# A nanobody against an Apibacter DUF1508 domain-containing protein

This site on a DUF1508 domain-containing protein from Apibacter sets acidic, basic and aromatic side chains among exposed backbone groups. A nanobody must cover the greasy surfaces without stranding charges or hydrogen-bonding groups away from water. All structures and outcomes here are computed, so real binding may differ.

Target: MIYPRNNKKFYFEIDKNEDNLFYFQLKDEEGNIYLERGAYTYKTNCKHGIKSVIRNSKNRERFIIKQASNKKWTCSLTAGNGRAIAFTPYFKTKFRIEKFVEDLPRKVHLAKFSDKTKRIPQWTINN

Starting nanobody: DVQLQASGGGSVQAGGSLRLSCVASQNFLPKFSIGWYRQVPGSQRERVALIADGIATYAGSVEGRFTISRDNAKNSIYLQMNNLKPEDSAVYYCRALLARSYWGQGTQVTVSS

Numbering runs sequentially along each chain, not by an antibody scheme. Every edit is made in the binder, and each variant builds on the best design so far.

## The loops around target Ala39

Does the L97G variant outperform the starting design at binding?

Prediction: No, they perform alike, and the starting design stays. In the binder's CDR3, Leu97 rests against target Asn17 and Asp19, whereas glycine only grazes Asn17 and Ala39. A greasy side chain apparently adds little beside these polar residues.

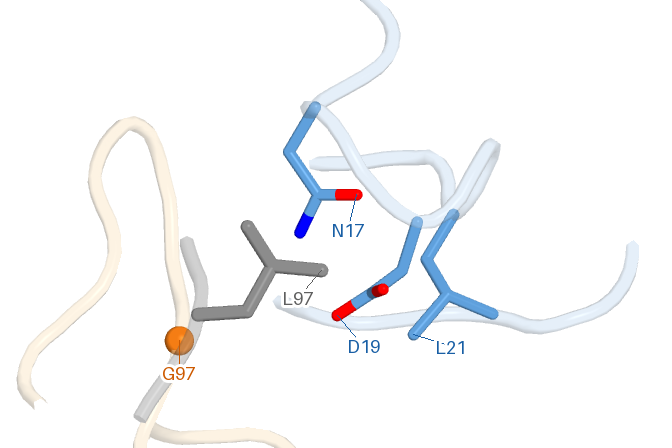
L97G near target Asn17, Asp19 and Leu21, with the old side chain gray, the new one orange and target residues blue. These views use one predicted model apiece and draw its polar contacts as dashes; a bond that most other predictions lack is treated as absent in the text.

What would you expect from F32L?

Prediction: Weaker binding, so the edit is dropped. Both side chains at this CDR1 position only skim target Gly38, but binder Arg47 loses its salt bridge to target Asp19, and binder Leu98 leaves target Arg37. The ring may help position the binder's loops.

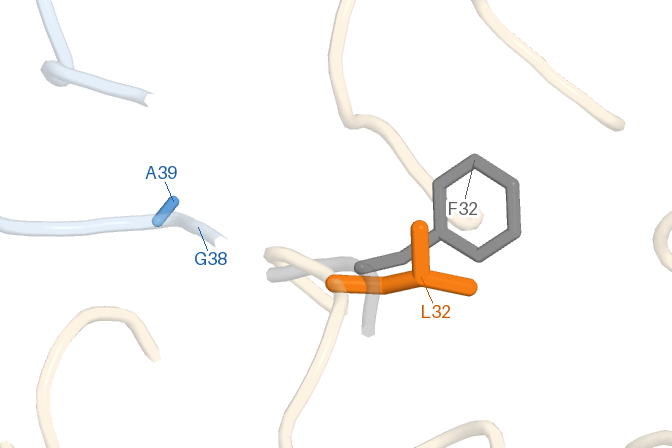
F32L beside target Gly38 and Ala39.

Should the A52Y variant bind worse than the best design so far?

Prediction: No, about the same, and it is not kept. Alanine in CDR2 hardly reaches the target, while tyrosine lies against target Leu21 and hydrogen-bonds to Thr41. Binder Asp53 gains a salt bridge to target Arg83 but leaves Tyr40. The added contacts bring no evident benefit.

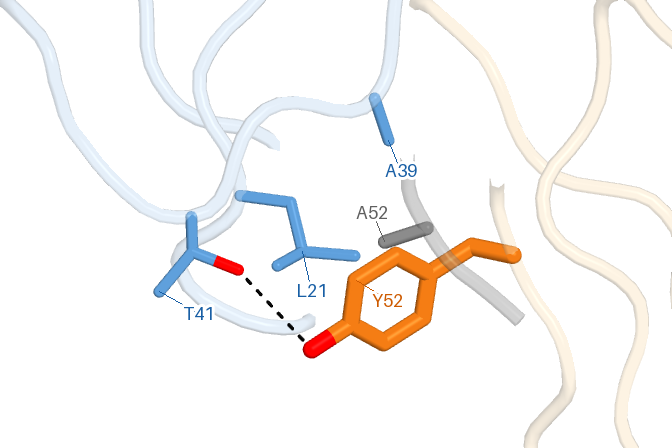
A52Y with target Leu21, Ala39 and Thr41.

## CDR1 and the target's strands

For binding, is K31F an upgrade or a downgrade?

Prediction: An upgrade, and it becomes the best design so far. Binder Lys31 forms a salt bridge with target Glu36 and touches Phe87. Phenylalanine gives up the bridge but nestles among target Arg37, Ala84, Ala86 and Phe87, with a backbone hydrogen bond to Ala39. Binder Phe32 and Leu98 also reach target Phe87. Burying a ring in this largely nonpolar patch is probably worth more than the charge pair.

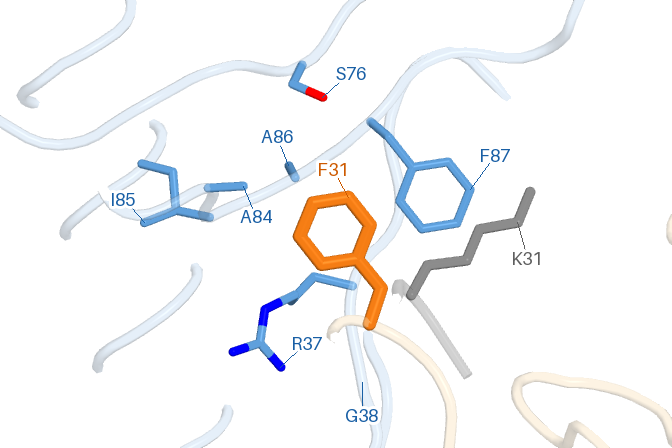
K31F among target Arg37, Ala84, Ala86 and Phe87.

Does N27Y improve recognition of the target?

Prediction: No, recognition is unaffected, and binder Asn27 stays. It brushes target Ala68, Ser69 and Tyr90, while tyrosine leans on Lys66 and Ala68. Extra bulk seems to count for little at this edge.

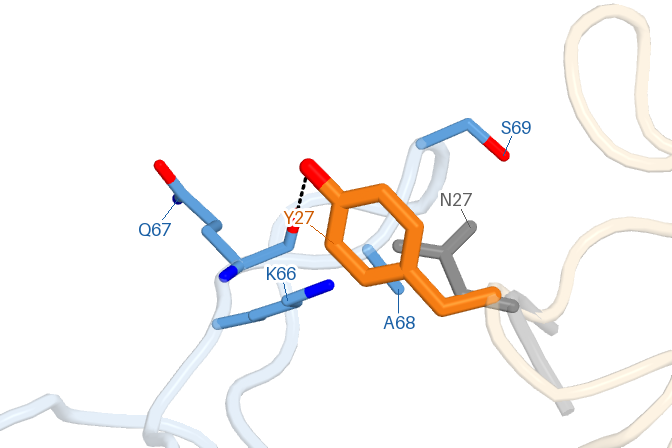
N27Y near target Lys66, Ala68 and Ser69.

Does F31Y+L97D outperform the best design so far?

Prediction: No, it underperforms by a wide margin and is discarded. Binder Tyr31 loses the snug fit of phenylalanine, merely grazing target Arg37 and Gly38. Binder Asp97 hydrogen-bonds to target Asn17 but puts a negative charge beside Asp19. A poorly accommodated hydroxyl, charge repulsion or both could be responsible.

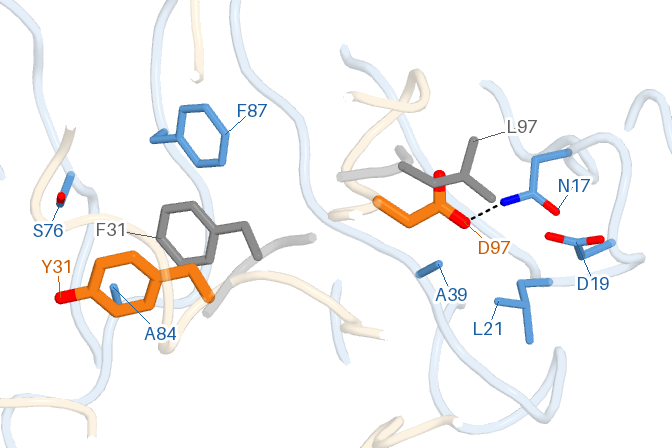
F31Y+L97D with target Asn17, Asp19, Ala84 and Phe87.

## CDR3 and the acidic loop

What would you expect from F28I+L97S+L98G?

Prediction: Weaker binding, so none of the edits is kept. Binder Ser97 replaces leucine's packing with hydrogen bonds to target Asn17 and Asp19. Binder Gly98 keeps a backbone bond to Asn17 but gives up leucine's contacts with target Glu36, Gly38 and Phe87. Binder Ile28 just reaches target Tyr90, where phenylalanine had no lasting contact. These changes do not single out a cause.

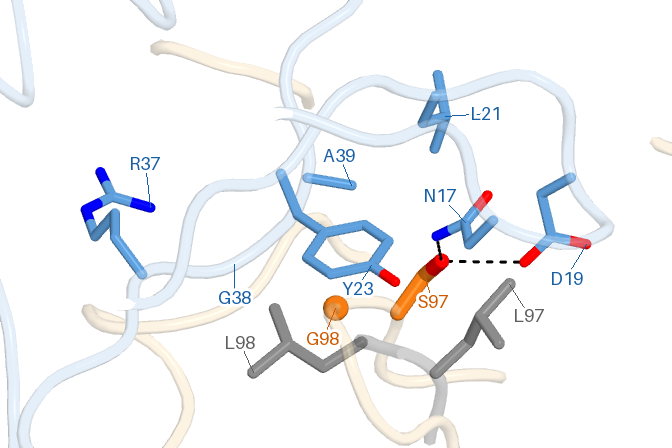
L97S+L98G with target Asn17, Asp19 and Gly38.

Should S33A+L97S+L98G bind worse than the best design so far?

Prediction: No, it should bind better, and all three edits join K31F. Binder Ala33 settles against target Ala39, which serine only brushed. Binder Ser97 again bonds to target Asn17 and Asp19, now adding a backbone bond to Ala39, while Gly98 keeps its bond to Asn17. Binder Asp53 gains a salt bridge to target Arg37.

Small residues may let the backbones approach closely. The same CDR3 pair fares worse alongside F28I, so context matters, and no edit earns the credit alone.

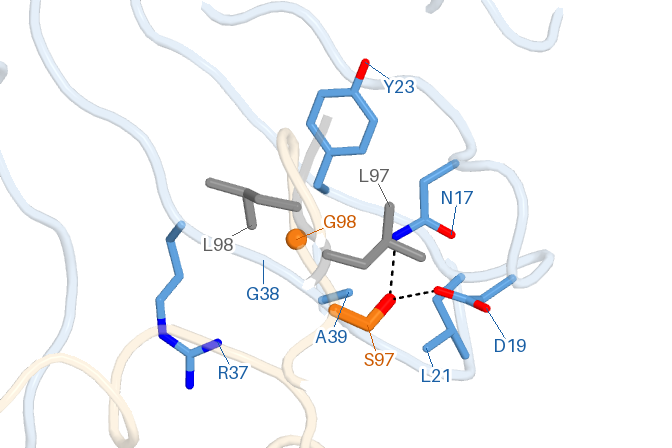
L97S+L98G with target Asn17, Asp19, Arg37 and Ala39.

Is R95Y an upgrade or a downgrade for binding?

Prediction: A downgrade, so binder Arg95 stays. It forms salt bridges with target Glu18 and Asp19. Tyrosine still touches and hydrogen-bonds to Asp19, but a neutral ring probably cannot replace a positive charge facing this acidic loop, even with binder Arg47 picking up a bridge to Asp19.

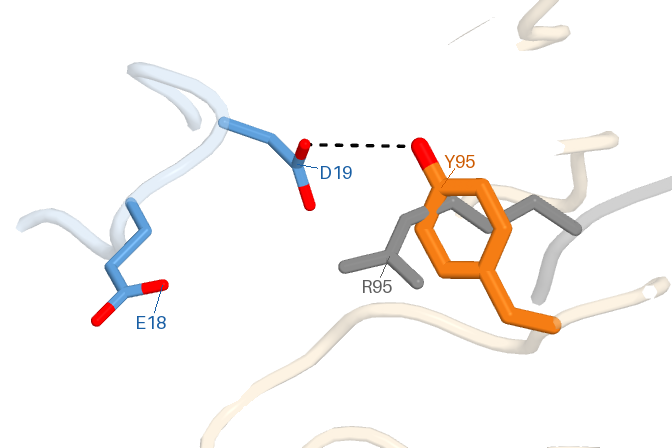
R95Y facing target Glu18 and Asp19.

## The edges near target Tyr90 and Ala39

Does Q26N+A52S improve recognition of the target?

Prediction: Yes, recognition improves, and both edits are carried forward. Binder Gln26 skims target Ala68, Ser69, Asn70 and Tyr90, while the shorter asparagine skims only Tyr90. Binder Ser52 adds a hydrogen bond to the backbone of target Ala39 that alanine's side chain cannot make. That bond is a plausible contributor, though the edits are not separated.

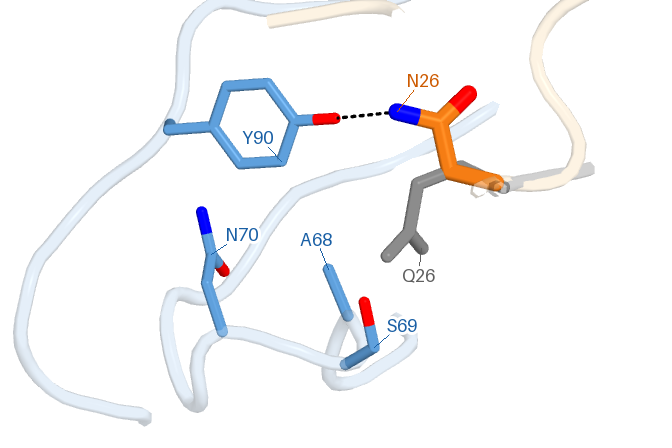
Q26N near target Ala68, Ser69, Asn70 and Tyr90.

Does F28I+P30R+I34V outperform the best design so far?

Prediction: No, they perform alike, and nothing is adopted. Binder Phe28 by now lies against target Thr74, Phe87 and Tyr90, and isoleucine keeps the two aromatic partners. Binder Arg30 touches target Ala84 in place of proline's backbone bond to Arg37, and position 34 makes no lasting contact either way. New backbone bonds from binder Ser25 and Phe31 may offset the loss of binder Arg100's salt bridge to target Glu36.

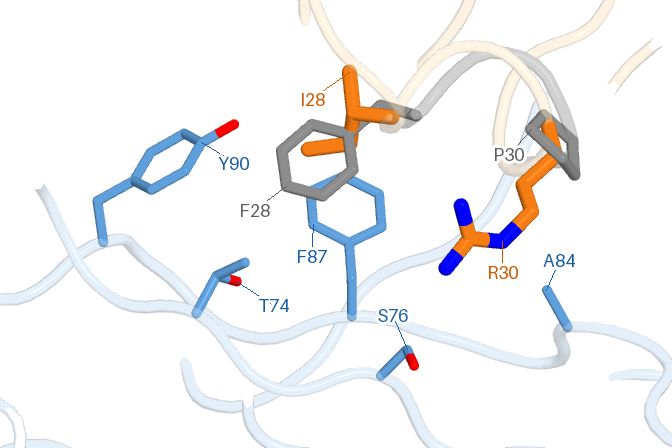
F28I+P30R with target Thr74, Ala84, Phe87 and Tyr90.

What would you expect from N26Q+F28I+S101G?

Prediction: Roughly unchanged binding, so the best design so far stands. Binder Ile28 loses most of the ring's packing, while Gln26 gains a hydrogen bond to target Tyr90, perhaps compensating. Binder Gly101 gives up only serine's faint contact with the acidic loop.

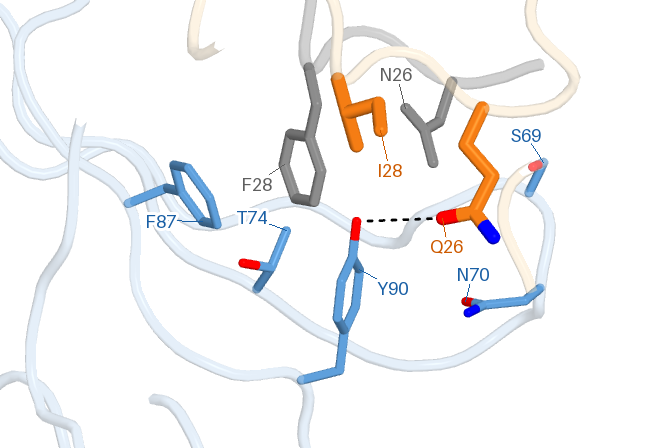
N26Q+F28I with target Ser69, Thr74, Phe87 and Tyr90.

Should N26Q+P30R bind worse than the best design so far?

Prediction: Yes, worse, and it is set aside. Binder Gln26 only brushes target Ser69 and Tyr90, while Arg30 keeps the backbone bond to target Arg37 and adds contact with Ala84. The unedited binder Phe28, however, comes away from target Thr74, Phe87 and Tyr90, suggesting a shifted CDR1. Each edit also appears in a neutral variant, so neither is clearly harmful alone.

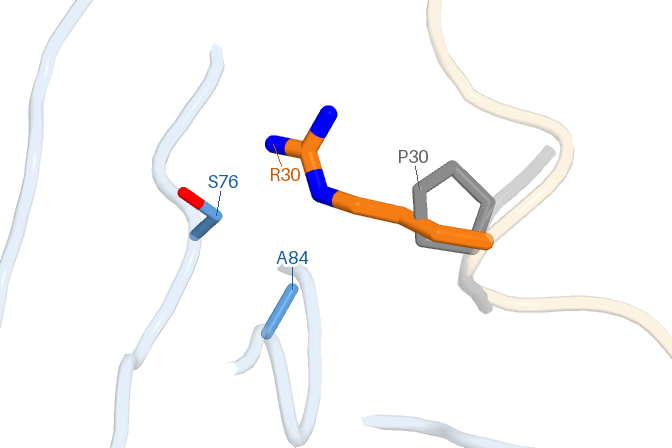
P30R near target Ser76 and Ala84.

## CDR1 and CDR3 together

For binding, is F28H+A99D an upgrade or a downgrade?

Prediction: A large downgrade, and it is discarded. Binder His28 keeps phenylalanine's partners and adds a hydrogen bond to target Tyr90. Binder Ala99 sits against target Tyr23 and Gln25; aspartate bonds to Gln25 but brings its charge close to Glu36, and binder Arg100 loses its bridge to that residue. Repulsion is the likelier explanation, though it is not isolated.

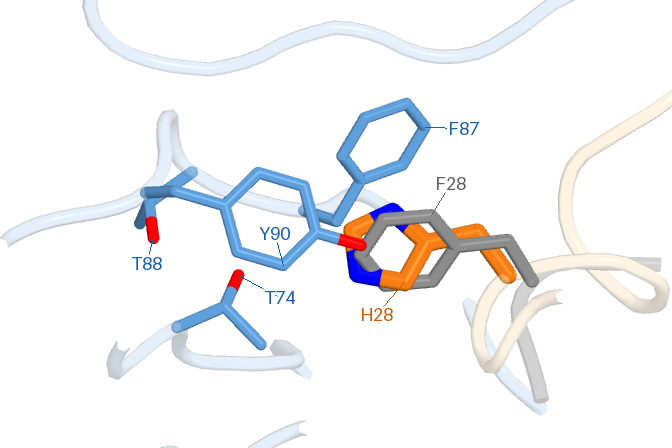
F28H with target Thr74, Phe87 and Tyr90.

Does F31M+A99Y+R100Y improve recognition of the target?

Prediction: No, recognition worsens sharply, and the edits are dropped. Binder Phe31 spans target Arg37, Ser76 and Ala84 through Phe87, whereas methionine rests only against Glu36 and Phe87. Binder Tyr99 adds contact with target Ile33, but Tyr100 forfeits arginine's salt bridge to Glu36 and finds no lasting partner. Lost packing and lost charge pairing may both contribute.

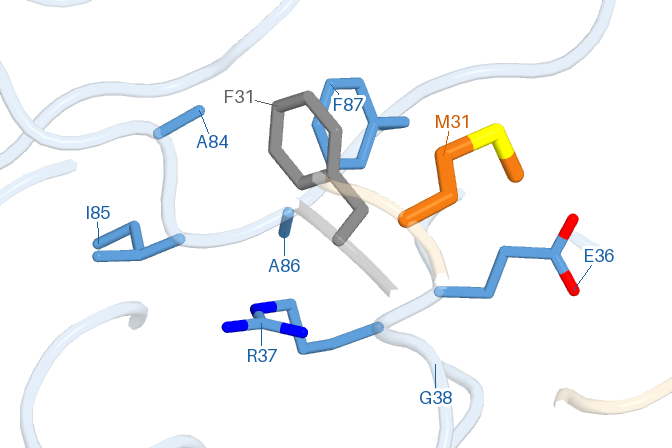
F31M with target Glu36, Arg37, Ala84 and Phe87.

Does F31L+S97G+S101D outperform the best design so far?

Prediction: No, it falls far short and is not kept. Binder Leu31 retains much of the ring's patch but misses target Ser76 and Ala86. Binder Gly97 loses serine's hydrogen bonds to target Asn17, Asp19 and Ala39. Binder Asp101 makes no lasting contact, and binder Arg95 loses its bridge to target Glu18, perhaps disturbed by the added negative charge. The blame cannot be divided among the edits.

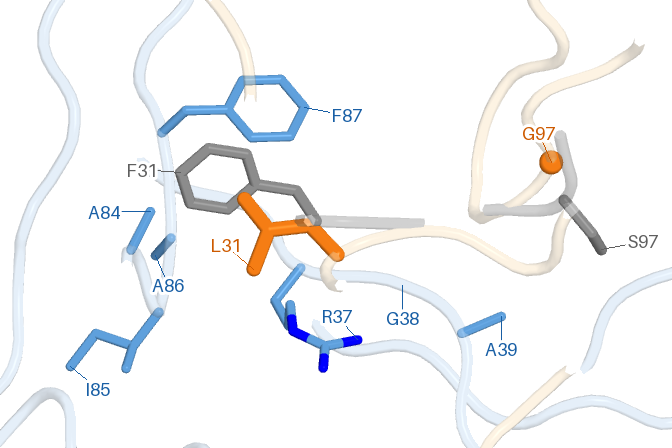
F31L+S97G with target Arg37, Ala39, Ala84 and Phe87.

## The whole interface

The best design overall carries Q26N+K31F+S33A+A52S+L97S+L98G. It is predicted to bind far better than the starting nanobody, with a confidently modelled interface.

Final nanobody: DVQLQASGGGSVQAGGSLRLSCVASNNFLPFFAIGWYRQVPGSQRERVALISDGIATYAGSVEGRFTISRDNAKNSIYLQMNNLKPEDSAVYYCRASGARSYWGQGTQVTVSS

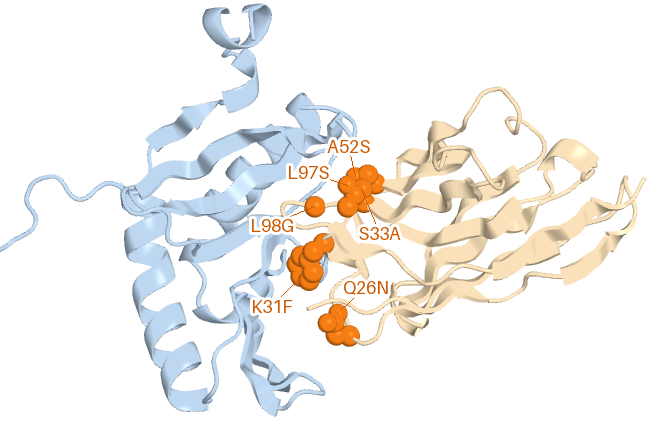
The final complex, with the target pale blue, the binder pale orange and side chains that differ from the start as orange spheres.

The predictions favor phenylalanine at binder position 31, covering the target patch around Ala84 to Phe87 and flanked by binder Phe28 and Phe32. Variants with tyrosine, methionine or leucine at 31 all fare much worse, though each carries other edits.

They also favor positive charge opposite the target's acids: binder Arg95 for Glu18 and Asp19 and, less directly tested, Arg100 for Glu36. Binder Asp53 supplies the reverse pairing with target Arg37. Near target Asn17, Asp19 and Ala39, the favored combination is small and often hydrogen-bonding: binder Ala33, Ser52, Ser97 and Gly98.

The predictions argue against aspartate at binder positions 97, 99 or 101, which appears only in much poorer variants, and against replacing Arg95 with tyrosine or Phe32 with leucine. Tyrosine at 27 or 52 adds contact without any expected gain in binding.